A glutamate, exposed on a helix with leucines and an arginine nearby, is the most distinctive residue of this site on an R3H domain-containing protein from Acidobacteriota. The binder is a nanobody.

Target sequence: MSNAKKYTVEAYGPRIEQFLGDLVAKAGLELGFTVTPGVSLHPEIENPELMVKFTGKDIDMLLENRAELMLALEHLTLELLRVPSEEHSLVCFDANDYRLLRMEELRLSALAAAERVKKTGEPFRFSPMTSRERRIVHMALRGETELTSESFGTGPTRQVVIYLAGQPKPNIPLLPAPPPRRPFGAPPTERSRDERGDRDRRDRGPRRGPRPRRDE

Starting nanobody: EVQLVESGGGLVQAGGSLRLFCAASGFIFDLYNMAWLRQAPGKRREWVADIRIDGSTNYADSVKDRFTISRDNAKNTVSLQMNSLKPEDTAIYFCARRMNGNRPLTPSNLWALDYWGQGTQVTVSS

A model of the two together, with the target as the first chain:
Amino acid sequence: MSNAKKYTVEAYGPRIEQFLGDLVAKAGLELGFTVTPGVSLHPEIENPELMVKFTGKDIDMLLENRAELMLALEHLTLELLRVPSEEHSLVCFDANDYRLLRMEELRLSALAAAERVKKTGEPFRFSPMTSRERRIVHMALRGETELTSESFGTGPTRQVVIYLAGQPKPNIPLLPAPPPRRPFGAPPTERSRDERGDRDRRDRGPRRGPRPRRDE
Amino acid sequence: EVQLVESGGGLVQAGGSLRLFCAASGFIFDLYNMAWLRQAPGKRREWVADIRIDGSTNYADSVKDRFTISRDNAKNTVSLQMNSLKPEDTAIYFCARRMNGNRPLTPSNLWALDYWGQGTQVTVSS
């Protein structure tokens, strides 16, 4: 009797629509969005109960820099709705099939890296990536008995390394924690990890204009 | 870690030539389309050229027949040969990696460029 979804369009849709609608309007962005029930195409990776899909001319702003703005809006929205951290994967944002395209890219890269490691014997280290992205790499390699895939580092520096099974764990230098990146045109970093989003209120982010990556 | 390092920029007189290089590391280079973009002072970044994994190329109209993009998968490099340079070609030139498919780059799909280099300055004097 526990197949009922917690995050439904009926229960959460109006609050999400109010918050994001106000934010898009105040920022002057040509974006629309819809809130729909989630579809679990890859249950080993994620099982979303609710999806927010963006459309419009300003999609490029959301998806630039590995979807930094879209993922920030996702996190902010989940914090405002007071979604527990262990349930964040149940409510997902997407645009232009970014999530599927990123998954397919990572699967191909993992398989090609695996063949390189088997051929050369040298470990292969991916750039730091999100926990979802690391899961995709690990799952792509789960049938590779000649290899070990392992995540090294902490937080934003955590990265996957692939190496031959039975060899000593590679010596992986720790990367320094990068400074927080601003998306193009992102508002001031008023992060609300605190539980401000659990009630039925709107919290509009400041206007975000397009900007390139942070200057050096 | 994905790294893209541009080189070969400099000062050149109008009508001259330069060759830019981009050294790539930290990813399986052969699986990715690559691109050159540029940003002139006070202007938005614009696409210059791209080269796909199958070797096919596309160019912005403003540089067509003057610029040639090429790649060397054995050396993990992308090059941009720039001939007949004009003062309006003055910009910082960036190498970038594309995360998606074999479709040509257009102004509407630049979001697919997921890693960028720091850029190399090209200055064309009149």

Every structure and binding effect here is a computed, presumably reasonable guess rather than a measurement. Numbering runs sequentially along each chain, without an antibody scheme, and the target's glutamate is Glu105. Each round makes replacements in the template, the best nanobody so far.

In the binder's CDR3, Met99 rests against target Tyr98 and Arg102, Asn100 grazes target Leu101, and Trp111 lies on target Asp60, Leu63 and Asn96. How does predicted affinity change with M99R+N100H+W111I?

Prediction: It falls sharply, and the template stays. The variant cannot be placed reliably. Losing the broad tryptophan ring or putting a positive charge near target Arg102 could each be responsible.

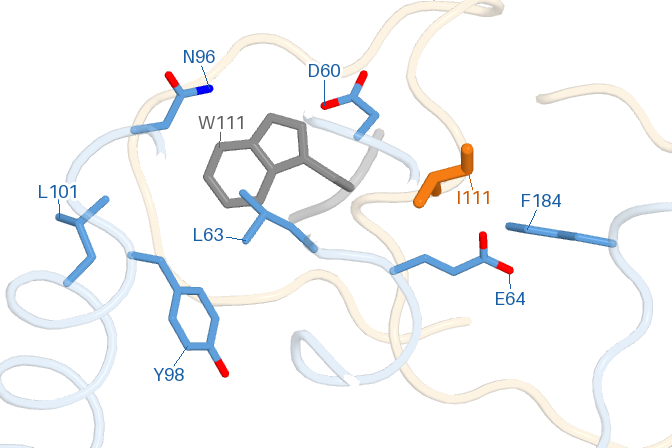
W111I beside target Asp60, Leu63 and Asn96, with the old side chain gray, the new one orange and target residues blue. These views use one predicted model apiece and draw its polar contacts as dashes; the discussion ignores those that don't recur across predictions.

In CDR1, Gly26 brushes target Phe124 and Arg125, and Phe27 brushes target Arg116 and Phe124. CDR3's Tyr115 leans on target Arg66. Would you expect G26N+F27Y+Y115F to loosen the binder's hold?

Prediction: Yes, the modelled hold loosens greatly, and the template is kept. No dependable pose emerges. The aromatic replacements are conservative, so losing glycine's backbone freedom is a plausible cause, though it is not isolated.

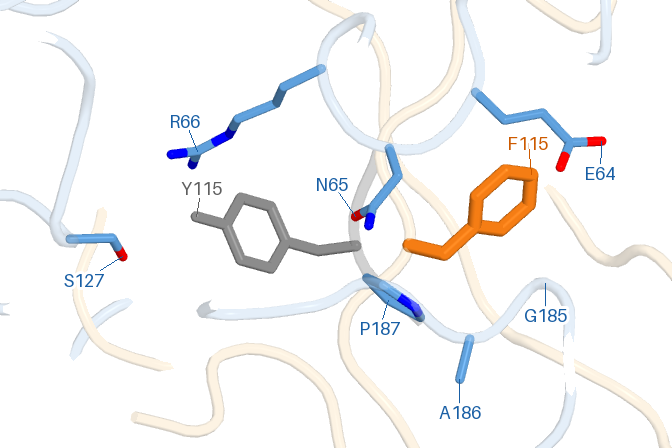
Y115F with target Glu64, Asn65, Arg66 and Ser127.

Binder Phe27 skims target Arg116 and Phe124, while Leu31, also in CDR1, covers target Ala112. Does F27D+L31R improve recognition?

Prediction: No, predicted recognition is far worse, and both are dropped. The binder's placement becomes uncertain. Two charges replace hydrophobic side chains, which may unsettle the loop and suit the nonpolar surface at target Ala112 poorly.

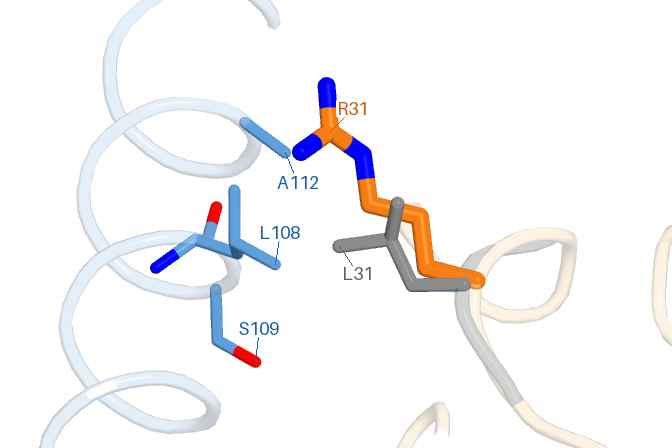
L31R laid onto the earlier design's pose, with target Leu108, Ser109 and Ala112.

In CDR3, Asn100 only just reaches target Leu101, and the binder's own Ala112 has no lasting target contact. What happens to predicted affinity with N100F+A112L?

Prediction: It rises, and this becomes the template. Binder Phe100 lies against target Glu105 and Leu108, and binder Leu112 lightly meets target Leu101. Covering more of the helix's nonpolar surface probably helps, but either replacement could supply the gain.

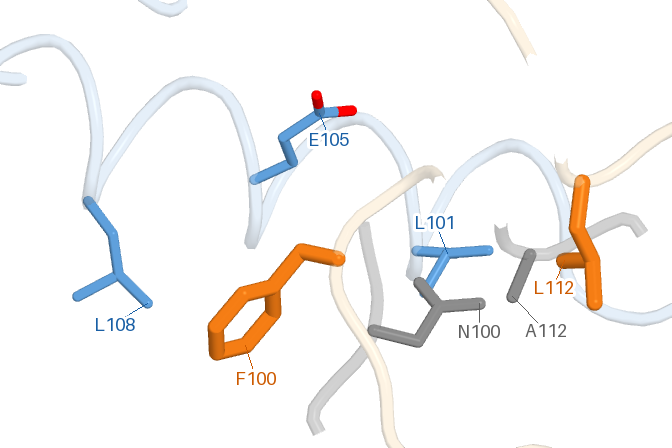
N100F+A112L with target Leu101, Glu105 and Leu108.

Binder Leu31 sits on target Ala112, and binder Met99 now nestles against target Tyr98, Leu101 and Arg102. Would you expect L31N+M99Y to loosen the hold?

Prediction: Yes, the computed hold is much looser, so the template stands. Binder Asn31 scarcely reaches target Ala112, and binder Tyr99 rests on target Glu105 instead of methionine's partners. As the pose shifts, binder Arg103 settles on target Leu101, but binder Ile28 leaves target Ala112 and binder Glu1 loses its salt bridge to target Arg125. Poorer hydrophobic packing in both loops is the likely cost.

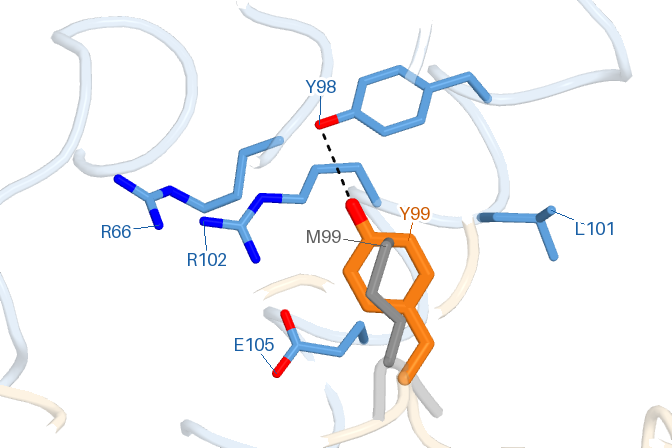
M99Y with target Tyr98, Leu101, Arg102 and Glu105.

Neither Arg52 in CDR2 nor Pro107 in CDR3 touches the target consistently. Does R52S+P107D improve recognition?

Prediction: No, predicted recognition is about the same, and the pair is not adopted. Neither new side chain finds a steady partner. The pose shifts and binder Glu1 loses its bridge to target Arg125, which suggests that this bridge matters little.

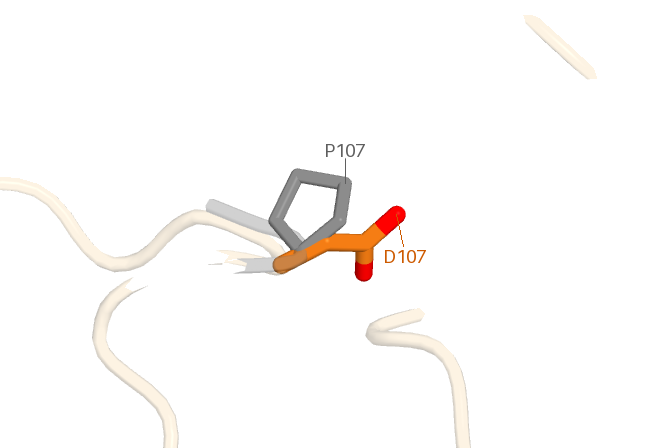
P107D, with no target residue near enough to be drawn.

CDR1's Ile28 fits against target Ala112, Ala113, Arg116 and Phe124. CDR3's Arg97 forms a salt bridge with target Glu105, close to target Arg102, and binder Trp111 covers target Asp60, Leu63, Asn96 and Tyr98. How does predicted affinity respond to I28E+R97H+W111R?

Prediction: It drops steeply, leaving the template unchanged. There is no trustworthy pose. Charges replace two large packing side chains, and histidine, usually neutral, is a poor salt bridge partner. Any of these could explain the loss.

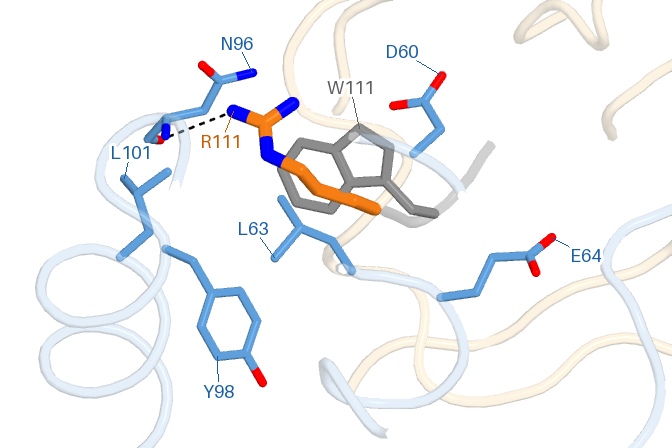
W111R with target Asp60, Leu63, Asn96 and Tyr98.

In CDR3, Phe100 presses on target Glu105 and Leu108, Arg103 grazes target Asn96, and Tyr115 rests on target Arg66. Would you expect F100S+R103K+Y115Q to loosen the hold?

Prediction: Yes, the expected hold weakens greatly, and nothing carries forward. Binder Ser100 has no steady contact, while binder Lys103 and Gln115 merely brush target Asn96 and Arg66, respectively. In the shifted pose, binder Asp30 gains a salt bridge to target Arg116, but binder Glu1, Val2 and Ile28 lose their respective contacts with target Arg125, Ser127 and Arg116. Removing two rings at once probably sacrifices too much packing.

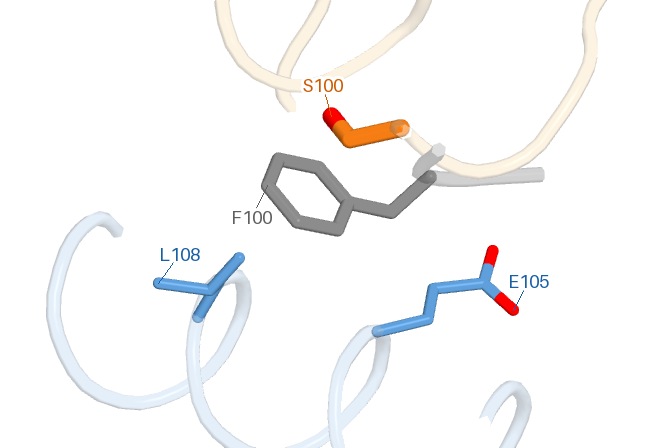
F100S with target Glu105 and Leu108.

CDR1's Asp30 and CDR3's Arg98 lack stable target contacts, and binder Arg103 just reaches target Asn96. Does D30S+R98Q+R103I improve recognition?

Prediction: Yes, modelled recognition improves, giving a new template. Binder Ser30 and Gln98 remain without steady partners, and binder Ile103 skims target Leu101. The pose shifts, parting binder Glu1 from target Arg125. These contacts do not explain the gain, though shedding positive charge may suit an arginine-rich site.

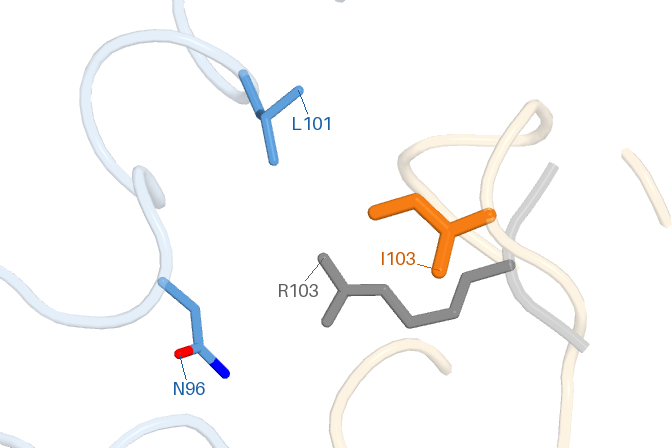
R103I with target Asn96 and Leu101.

Binder Gly26 brushes target Phe124 and Arg125, binder Phe100 rests on target Glu105, and binder Trp111 spans target Asp60, Leu63, Glu64, Asn96 and Tyr98. What does G26W+F100M+W111R do to predicted affinity?

Prediction: It falls a long way, and the template is retained. No convincing arrangement is found, as in the earlier rounds that remove binder Trp111. That makes the lost ring a suspect, although bulk at binder position 26 may also hurt.

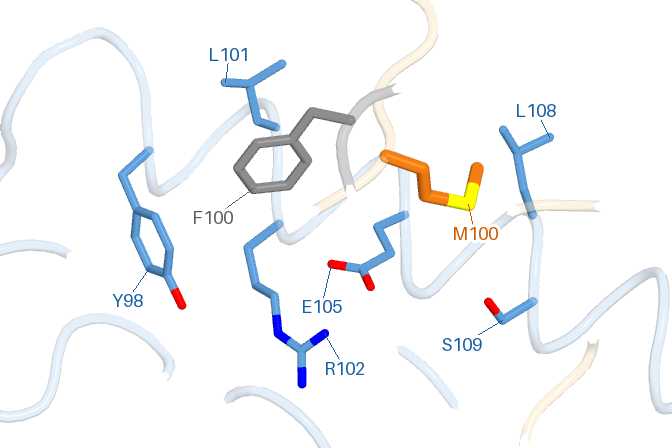
F100M with target Leu101, Glu105 and Leu108.

Binder Arg52 and CDR3's Gly101 make no persistent target contact, while binder Phe100 lies on target Glu105. Would you expect R52S+F100N+G101P to loosen the hold?

Prediction: No, the predicted hold tightens, and this becomes the template. Binder Ser52 and Pro101 have no steady contacts, and the restored Asn100 grazes target Leu101 and Glu104. The pose shifts, seating binder Ile103 on target Leu101, while binder Tyr32 loses its hydrogen bond to target Ser109. Proline may stiffen CDR3 in a useful shape, but its effect is not isolated.

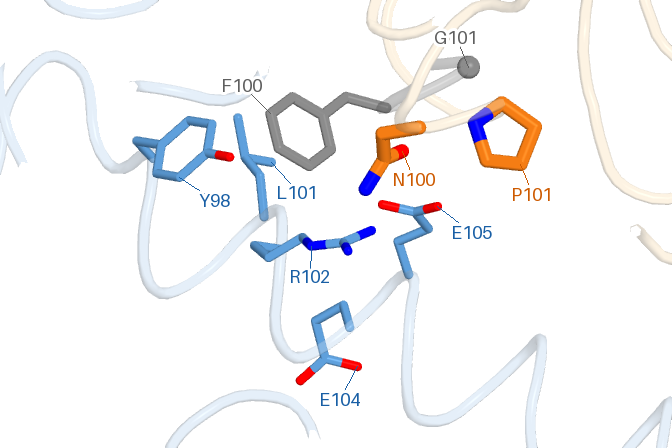
F100N+G101P with target Leu101, Glu104 and Glu105.

In CDR3, Met99 contacts target Tyr98, Leu101 and Arg102, Asn100 skims target Leu101 and Glu104, and Asn102 has no regular partner. Does M99L+N100S+N102P improve recognition?

Prediction: No, computed recognition worsens, and the template stays. Binder Leu99 meets target Tyr98 and Glu105, binder Ser100 also meets that glutamate, and binder Pro102 gains nothing. The pose shifts, and binder Asp114 stops packing against target Arg66. Branched leucine may fit less well than flexible methionine, or another proline may strain the loop.

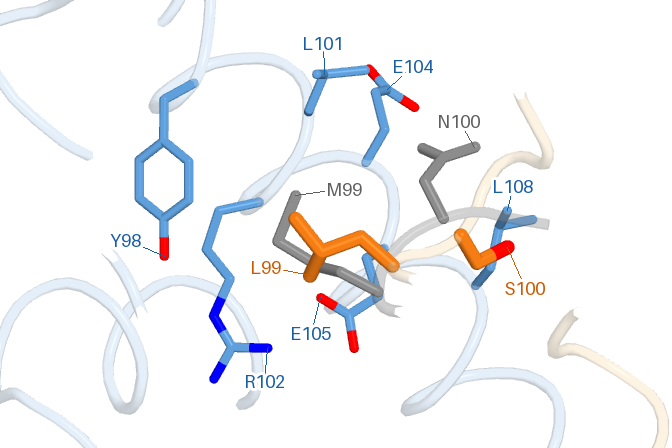
M99L+N100S with target Tyr98, Leu101, Arg102 and Glu105.

Binder Arg97 pairs with target Glu105 despite the like charge of target Arg102 nearby, and binder Ile103 sits on target Leu101. How does predicted affinity change with R97Y+I103W?

Prediction: It falls heavily, and both are discarded. The nanobody takes a different pose, with its Tyr97 hydrogen bonding to target Arg66 and its Trp103 against target Asp97 and Leu101. The lost salt bridge may be needed to orient the binder, though tryptophan's bulk could also displace it.

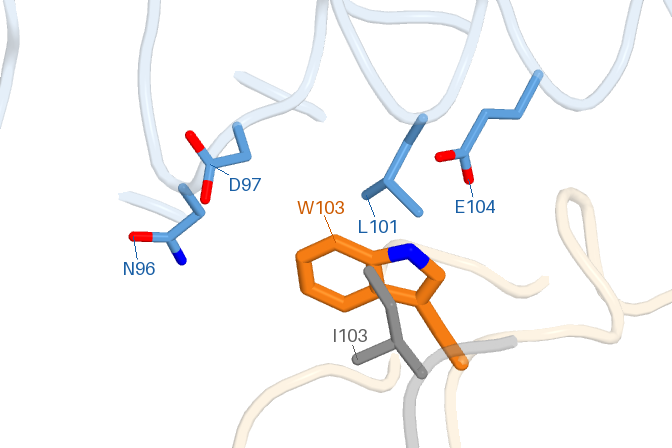
I103W with target Asn96, Asp97, Leu101 and Glu104.

CDR1's Tyr32 lies against target Glu105 and hydrogen bonds to it, while binder Gln98 and Pro101 lack steady contacts. Would you expect Y32R+Q98R+P101I to loosen the hold?

Prediction: Yes, the modelled hold is far looser, and the template remains. In a different pose, binder Arg32 makes a salt bridge with target Glu105 and a hydrogen bond with target Ser109, and binder Ile101 contacts target Leu101 and Glu105. These attractive contacts leave the loss unexplained. Added positive charge or the missing proline may outweigh them.

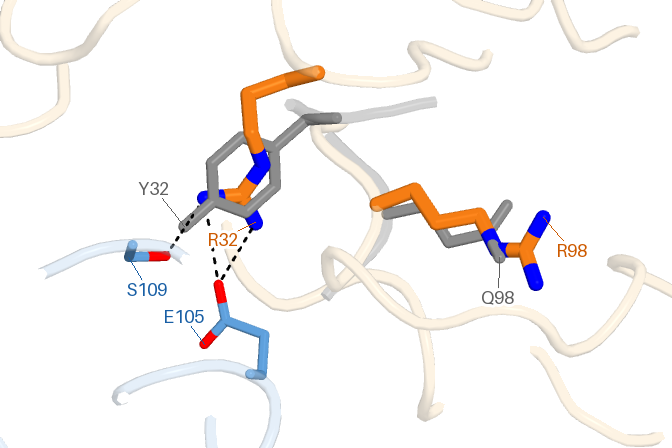
Y32R+Q98R with target Glu105 and Ser109.

Binder Gly26 grazes target Phe124 and Arg125, binder Tyr32 hydrogen bonds to target Glu105, and binder Tyr115 leans on target Arg66. Does G26Y+Y32F+Y115F improve recognition?

Prediction: No, predicted recognition worsens, so none is kept. The pose shifts and binder Tyr26 brushes target Ser127. Both phenylalanines preserve the tyrosines' packing, but the hydrogen bond to target Glu105 disappears. That loss is a plausible cause, alongside replacing the glycine.

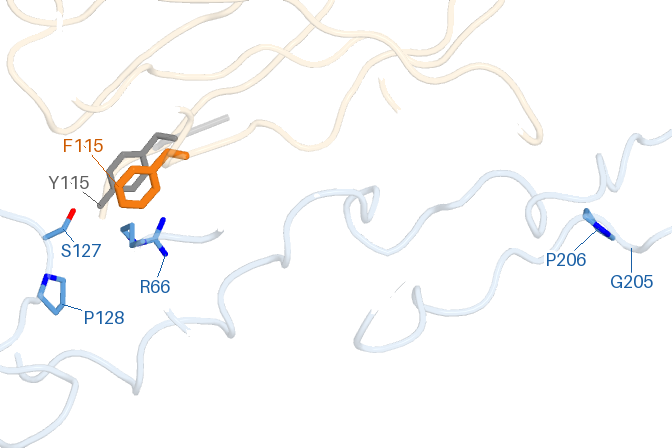
Y115F with target Arg66, Ser127 and Pro128.

Binder Phe27 lightly meets target Arg116 and Phe124, and binder Tyr32 offers target Glu105 both packing and a hydrogen bond. What happens to predicted affinity with F27Y+Y32N?

Prediction: It holds roughly steady, and the template is unchanged. Binder Tyr27 keeps the same light contacts, and binder Asn32 keeps the hydrogen bond without the packing. The shifted pose adds a backbone hydrogen bond between binder Asn100 and target Glu105, a salt bridge between binder Asp114 and target Arg102, and contact between binder Tyr115 and target Ser127. Binder Met99 leaves target Leu101. Gains and losses seem to balance.

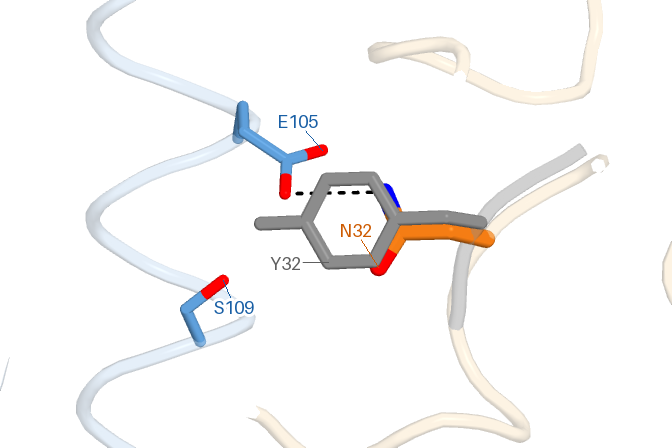
Y32N with target Glu105 and Ser109.

Binder Ile28 nestles among target Ala112, Ala113, Arg116 and Phe124, and binder Tyr115 rests on target Arg66. Would you expect I28L+Y115W to loosen the hold?

Prediction: Yes, the computed hold loosens, and the template stands. Binder Leu28 keeps the same partners, and binder Trp115 contacts target Arg66 and Ser127 as the pose shifts. The contacts give no clear reason, so subtler differences in shape may matter.

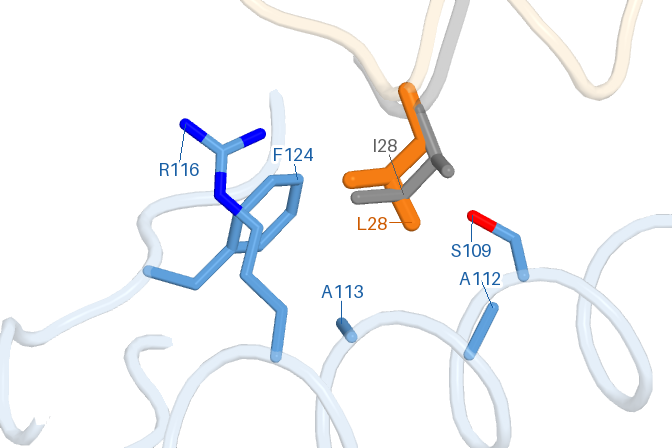
I28L with target Ala112, Ala113, Arg116 and Phe124.

The best design overall comes from round eleven and carries D30S+R52S+R98Q+G101P+R103I+A112L, with binder position 100 back to asparagine. It is predicted to be far better than the start, and its interface is modelled with confidence.

Final nanobody: EVQLVESGGGLVQAGGSLRLFCAASGFIFSLYNMAWLRQAPGKRREWVADISIDGSTNYADSVKDRFTISRDNAKNTVSLQMNSLKPEDTAIYFCARQMNPNIPLTPSNLWLLDYWGQGTQVTVSS

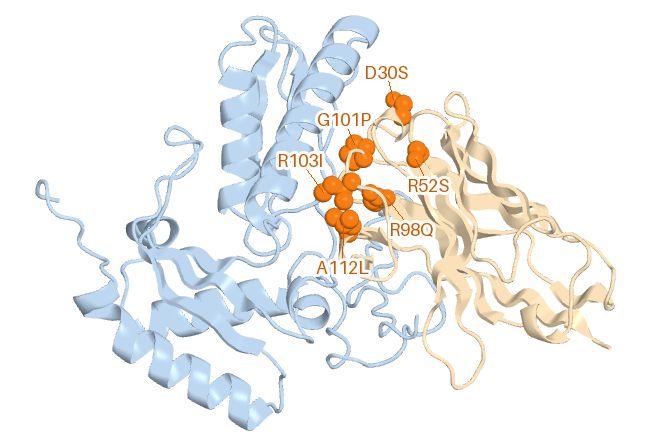
The whole final complex, with the target pale blue, the binder pale orange and side chains that differ from the start as orange spheres.

The predictions favor keeping the original core of the interface. In CDR1, that means hydrophobic Ile28 and Leu31 over the patch around target Ala112. Target Glu105 is best met by a positive Arg97 from the binder and a neutral hydrogen bond donor at binder position 32, where tyrosine serves and asparagine appears tolerable. In CDR3, they favor flexible Met99 against target Tyr98, Leu101 and Arg102, broad Trp111 over the surface around target Leu63, and Asp114 and Tyr115 beside target Arg66.

The predicted gains come around this core, in combinations that place aliphatic side chains at binder positions 103 and 112, put proline at 101 and remove peripheral arginines. The predictions disfavor charges at the hydrophobic positions, extra arginines, and replacing binder Gly26. Because every round combines replacements, each of these preferences remains an inference.